Interviewer: The site on this target, an acyltransferase from Actinomycetes, is made of loops that mix exposed hydrophobic side chains with charges and bare backbone. A binder has to cover the greasy parts without leaving polar groups buried and unpaired.

The target sequence is: MRIGNRTYLGHGVHVHALDPVTLGDDCVLADGVFIGSSDHDRDDRHQVHGTGPITIGDRVFVGQRAVVLGGVTIGDGATVGAHAVVTRDVPAGATVVGIPAKVLGGDA

The starting 64-residue minibinder is: SNFGDDENMTKEDQLRFFQENPAVARLFLESNGEKPEDLLRIIREHSGFVAAFIRMMKARAAAA

Predicted starting complex, target first:
Amino acid sequence: MRIGNRTYLGHGVHVHALDPVTLGDDCVLADGVFIGSSDHDRDDRHQVHGTGPITIGDRVFVGQRAVVLGGVTIGDGATVGAHAVVTRDVPAGATVVGIPAKVLGGDA
Amino acid sequence: SNFGDDENMTKEDQLRFFQENPAVARLFLESNGEKPEDLLRIIREHSGFVAAFIRMMKARAAAA
């Protein structure tokens, strides 16, 4: 796992890093954020698989207890709302919320 | 350097920053799922986190 300069990790941030996890500079991860780069197989195989690398850019905010799943890229300056579950890439500067996380805003 | 003067904002500095930058305060509260009436409590109880958020927002502004 690589963490950039001045990046803040809140209490209880949990990272499952079977695949690479990169956090850029000047990020803020709030309390209880979970970053998962692994998936559970059923007990019948006793295997834990990486679900792809996670790349979080610069100046990203990840709200309390949000979940970032494997294989996701979060662009620079993006905001992840509290309790969101990020299952897809987040564009730079976007705000995503909900389960699964969706980009806020836009016209009708 | 400009960074060395106030590495950690005081709680009073944090409140003043939000008063001077209401759009940033709104983003902070909405992004954390918090209500405006809780802002003073959050600053009092989580000042390190608030300071980090403000520093990040300043970095966003500098990059724009």

What kind of evidence do we have?

Designer: Every structure, and every verdict on whether binding rises, falls or holds, is computed rather than measured.

Interviewer: Binder Phe49, in helix 4, rests against target Tyr8, Val28, Ala30 and Phe61. Would the F49M mutant be preferred over the starting design?

Designer: No, the starting design is predicted to bind better and remains our working design. Of those four partners, Met49 keeps only Tyr8. A narrow, flexible chain probably cannot span the patch as a ring does.

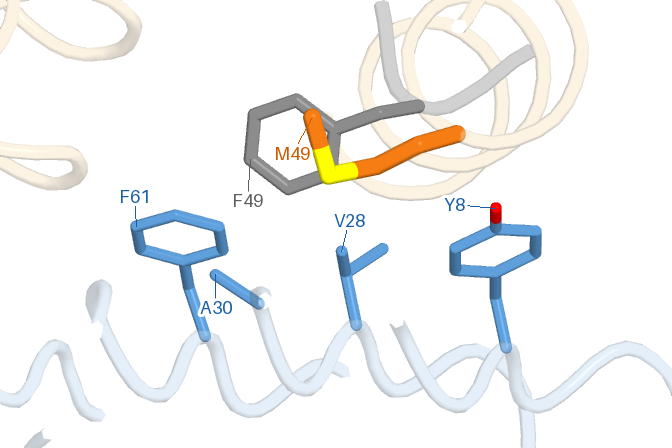
F49M beside target Tyr8, Val28, Ala30 and Phe61, with the old side chain gray, the new one orange and target residues blue. Throughout, dashed lines are the polar contacts of just the one model drawn; the description keeps to bonds found in a majority of the models.

Interviewer: Binder Arg60, also in helix 4, hydrogen-bonds to target Thr79 and the backbone of Arg59, Gly77 and Ala78, while lying against Arg59 and Gly77. Does R60K improve binding, or is it a liability?

Designer: It's a large predicted liability. Lysine keeps the packing but bonds only to the target's Gly77 backbone. The charge is unchanged, so what matters is probably arginine's guanidinium group, which can donate hydrogen bonds across a wider span.

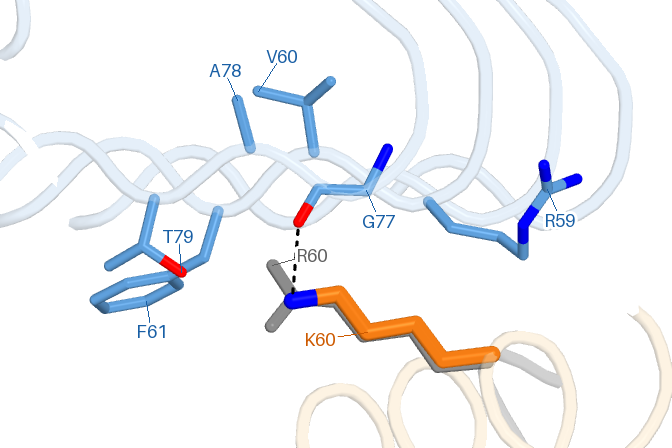
R60K beside target Arg59, Gly77, Ala78 and Thr79.

Interviewer: Back at binder Phe49, on the patch around target Val28, does F49D compromise binding?

Designer: Yes, severely, in the prediction. Asp49 touches target Ala30 and Asp31 and bonds to the latter's backbone, but leaves Tyr8, Val28 and Phe61. Binder His46 gains a hydrogen bond to target Asp31 and binder Ala52 reaches Val28, while binder Asn32 loses its backbone bond to target Gln64. Lost hydrophobic cover and repulsion between the two aspartates likely outweigh the gains.

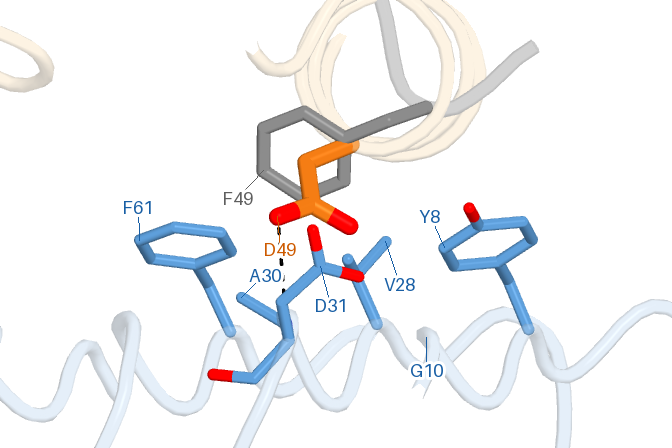
F49D beside target Tyr8, Val28, Ala30, Asp31 and Phe61.

Interviewer: R60Y puts tyrosine where binder Arg60 bonds to the target backbone. Does it cost us anything?

Designer: Yes, much of the predicted binding is lost. The mutant has no reliable placement on the target, so its contacts are unknown. Presumably one hydroxyl cannot stand in for a guanidinium.

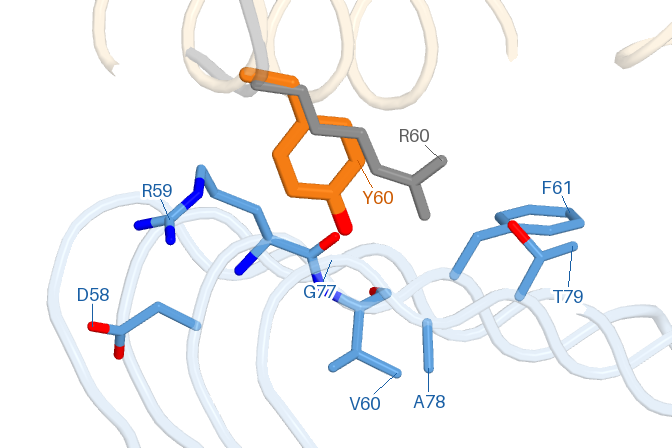
R60Y laid onto the earlier design's pose, beside target Arg59, Gly77, Ala78 and Thr79.

Interviewer: Would R60L, with leucine replacing that same arginine, be preferred over the working design?

Designer: No, the working design is expected to bind far better. The binding arrangement is again uncertain, but leucine's side chain cannot form hydrogen bonds, a likely handicap against polar backbone.

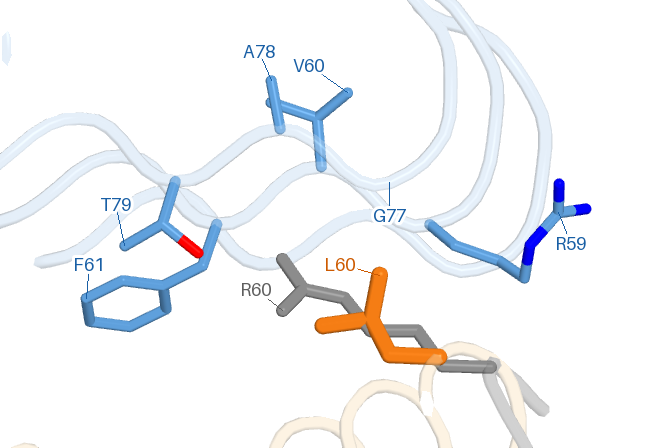
R60L beside target Arg59, Gly77, Ala78 and Thr79.

Interviewer: Binder Ser31, in helix 2, touches target Phe61 and shares a backbone-to-backbone hydrogen bond with Ala82. Does S31M help or hurt?

Designer: It improves predicted binding and enters the working design. Met31 keeps both contacts and reaches target Thr79, Gly81 and Val97, while binder Asn32 gains a bond to the backbone of target Gln64. The longer, nonpolar chain probably covers surface that serine leaves open.

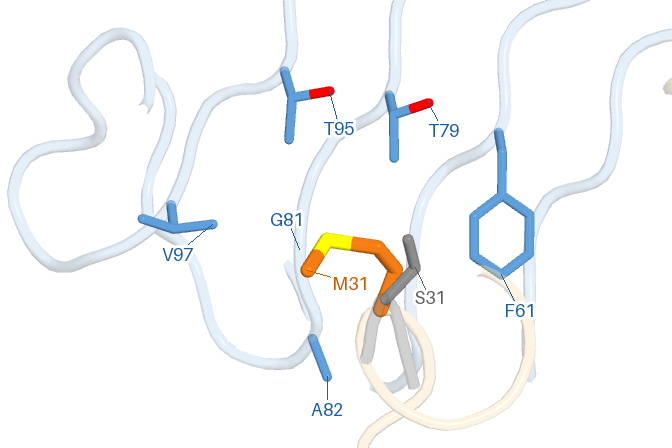
S31M beside target Phe61, Thr79, Gly81, Ala82 and Val97.

Interviewer: With binder Met31 now lying across that surface, does M31W compromise binding?

Designer: No, it's a computed improvement, and we carry Trp31 forward. It retains target Phe61, Thr79 and the Ala82 bond, though not Gly81 or Val97. The contacts alone don't explain the gain; perhaps a broad, rigid ring fits more snugly.

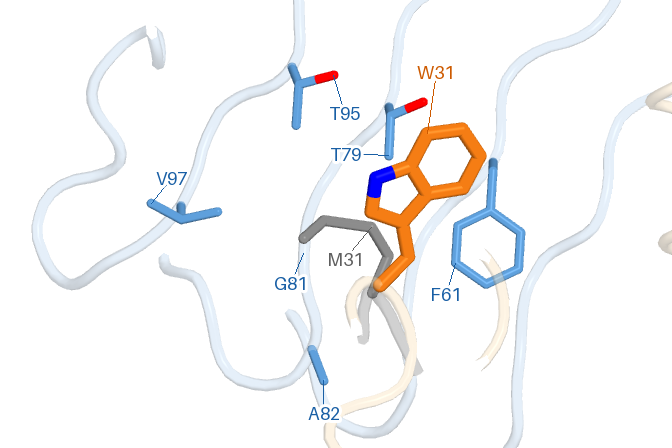
M31W beside target Phe61, Thr79, Gly81, Ala82 and Val97.

Interviewer: Binder Met56, in helix 4, nestles against target Val28, Arg59 and Phe61. Does M56D cost us anything?

Designer: Yes, the predicted loss is large, and no dependable bound structure emerges. Although target Arg59 offers an opposite charge, shedding water to put a short carboxylate beside Val28 and Phe61 is probably too costly.

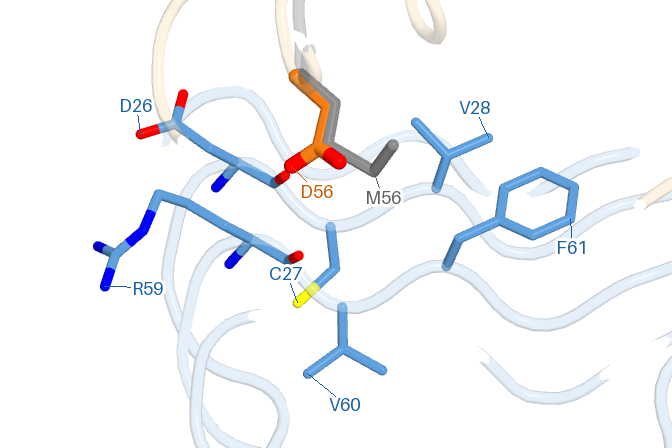
M56D laid onto the earlier design's pose, beside target Val28, Arg59 and Phe61.

Interviewer: Take binder Arg60 again, with its bonds to target Thr79 and the nearby backbone. Would the R60V mutant be preferred?

Designer: No, the working design is predicted to bind far better. Val60 only touches target Arg59, and binder Asn32 loses its bond to the target's Gln64 backbone. Short, nonpolar valine apparently lacks both the reach and the donors needed here.

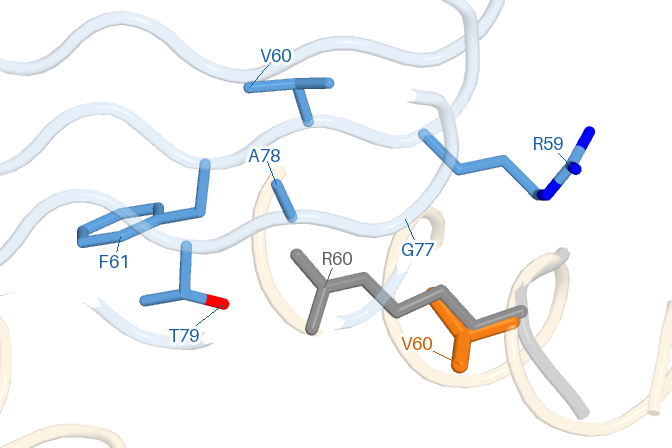
R60V beside target Arg59, Gly77, Ala78 and Thr79.

Interviewer: Binder Gly48, in helix 4, just grazes target Tyr8. Does G48P improve binding, or is it a liability?

Designer: Neither; it's computed as neutral, so glycine stays. Proline makes the same glancing contact, and is probably tolerated because this position lies near the start of the helix.

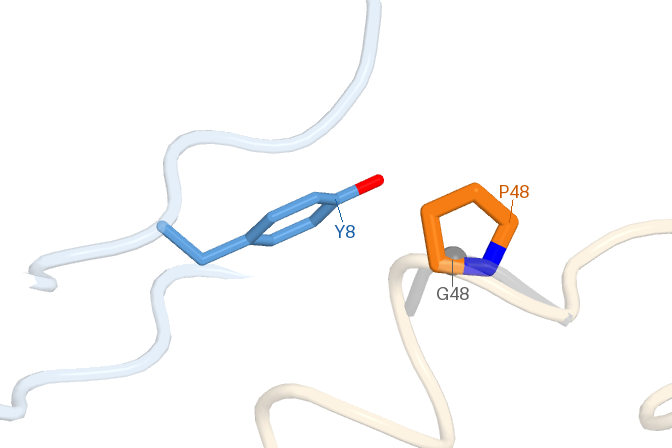
G48P beside target Tyr8.

Interviewer: Binder Glu34, in a loop, hydrogen-bonds to target Gln64 in the working design. Does E34T compromise binding?

Designer: No, predicted binding is about the same, and we keep Glu34. Threonine has no lasting contact with the target, suggesting that the bond is worth little, perhaps because water serves as well.

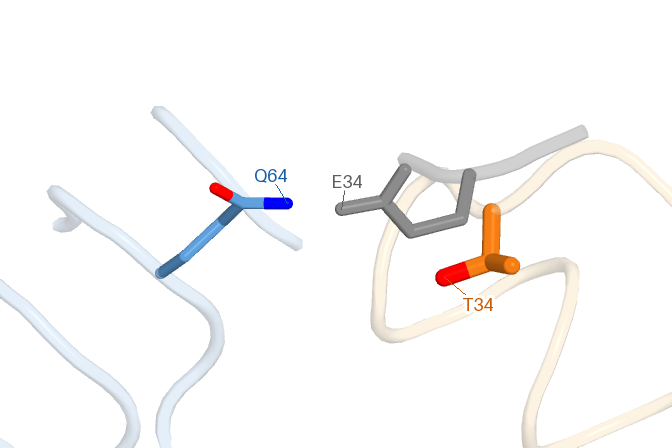
E34T beside target Gln64.

Interviewer: Binder Trp31 covers target Phe61 and Thr79, with its backbone bonded to Ala82. Does W31I cost us anything?

Designer: Yes, modelled binding falls. Isoleucine keeps those contacts, but target Gln64 loses the bond from binder Asn32 to its backbone, as well as the one with binder Glu34. A smaller, branched side chain may seat this part of the binder differently.

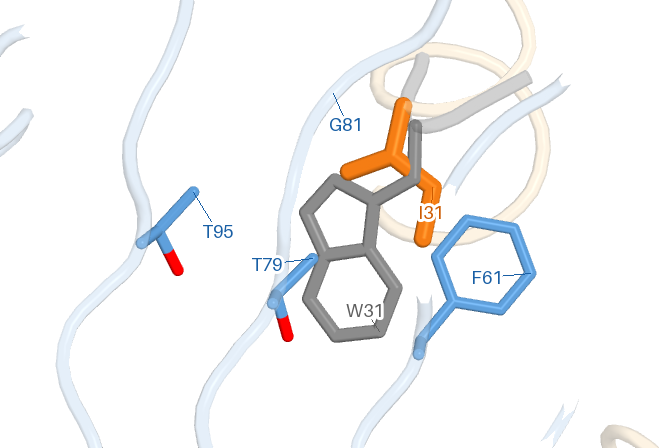
W31I beside target Phe61, Thr79, Gly81 and Thr95.

Interviewer: Binder Phe53, in helix 4, leans on target Phe61. Would the F53N mutant be preferred?

Designer: No, the predictions strongly favor the working design. Asn53 touches both target Phe61 and Val28, while binder Asn32 loses its bond to the target's Gln64 backbone. Despite the added neighbor, a small polar amide is probably a poor substitute for a ring on hydrophobic surface.

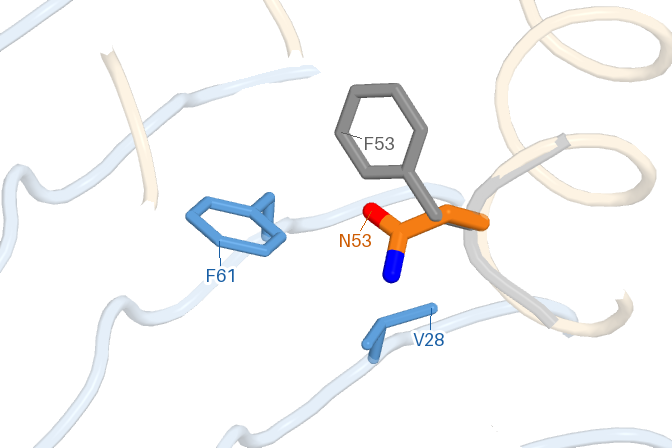
F53N beside target Val28 and Phe61.

Interviewer: Binder His46, in a loop, brushes target Asp31. Is H46K an improvement or a liability?

Designer: It improves predicted binding, and Lys46 joins the working design. It forms a salt bridge with target Asp31. Lysine is longer than histidine and more reliably positive, which likely suits that carboxylate.

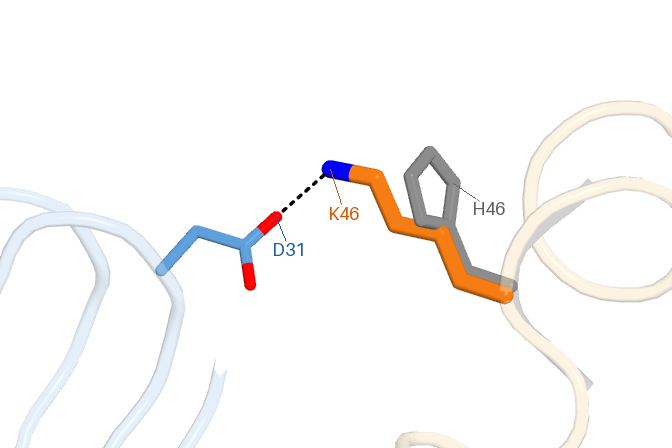
H46K beside target Asp31.

Interviewer: Returning to binder Glu34 and its bond with target Gln64, does E34Q compromise binding?

Designer: No, it is expected to roughly match the working design, which stays as it is. Glutamine only skims target Gln64, suggesting that neither the bond nor the negative charge contributes much.

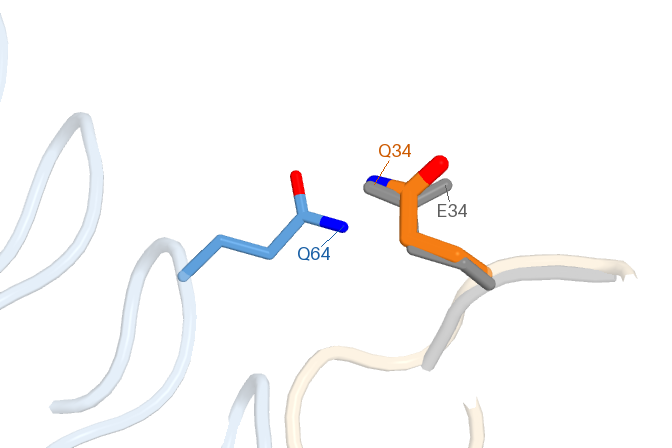
E34Q beside target Gln64.

Interviewer: Binder Arg55, in helix 4, lies against target Arg6. Does R55Y cost us anything?

Designer: No cost; predicted binding holds, though the replacement isn't adopted. Tyrosine finds no consistent partner on the target. The contact between two positive side chains probably offers little to lose.

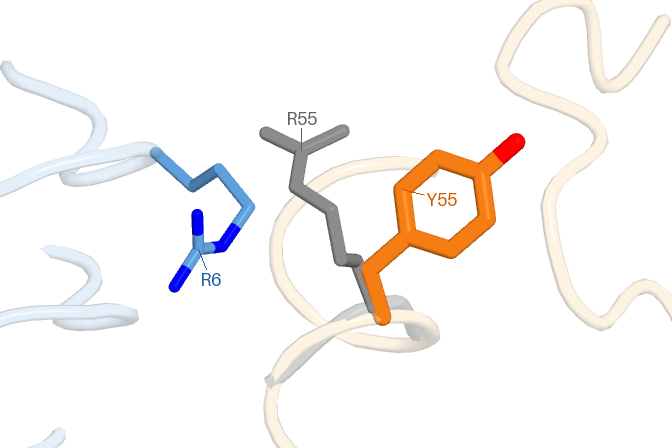
R55Y beside target Arg6.

Interviewer: With Lys46 in the binder, its Trp31 still meets target Phe61, Thr79 and Ala82. Would W31I be preferred in this setting?

Designer: No, here the working design is computed to bind far better. Ile31 touches target Phe61 and Thr79 but loses the Ala82 backbone bond. Binder Asn32 also loses its packing against target Phe61 and Gln64 and its bond to the Gln64 backbone. Again, isoleucine seems to unsettle neighboring contacts.

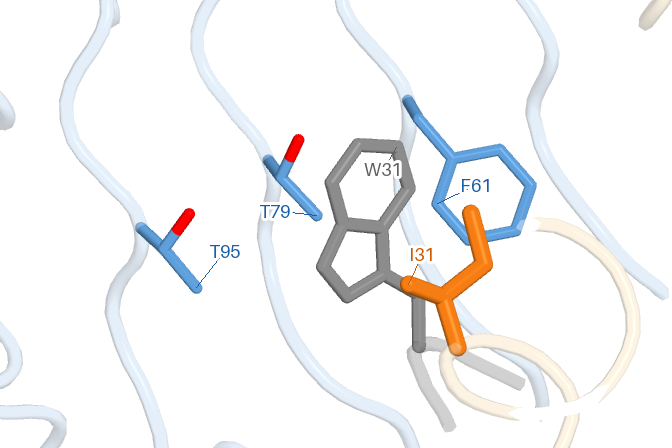
W31I beside target Phe61, Thr79 and Thr95.

Interviewer: E34D shortens the binder glutamate that bonds to target Gln64. Does it improve binding, or is it a liability?

Designer: Neither; the prediction is neutral, and Glu34 remains. Aspartate preserves the bond, but mutants without it fare similarly, so this position appears permissive.

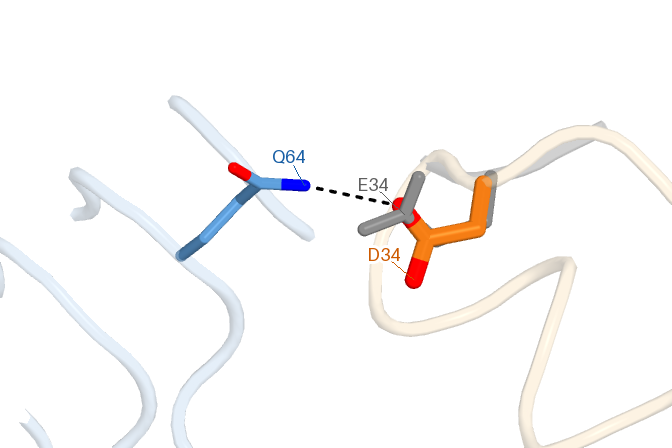
E34D beside target Gln64.

Interviewer: Which design comes out best overall?

Designer: The one carrying S31W/H46K, which is predicted to bind far better than the start, with a confidently modelled interface.

Its sequence is: SNFGDDENMTKEDQLRFFQENPAVARLFLEWNGEKPEDLLRIIREKSGFVAAFIRMMKARAAAA

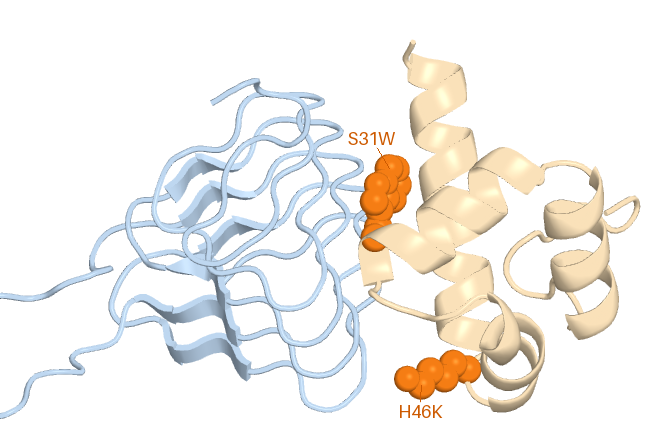
The whole final complex, with the target pale blue, the binder pale orange and the S31W/H46K side chains as orange spheres.

Interviewer: What does this target want from a binder?

Designer: The predictions favor hydrophobic cover around target Phe61, extending to Val28 and Tyr8, supplied by binder Phe49, Phe53 and Met56. At binder position 31 they favor a large side chain, with tryptophan ahead of methionine, next to an Asn32 that bonds to target Gln64. Among polar contacts, they favor binder Arg60 against the target's exposed backbone and Thr79, and binder Lys46 opposite target Asp31.

They argue against aspartate or asparagine in the hydrophobic cluster, methionine at binder position 49 and isoleucine at 31, and against exchanging Arg60 even for lysine. Binder positions 34, 48 and 55 accept the replacements discussed with little predicted effect.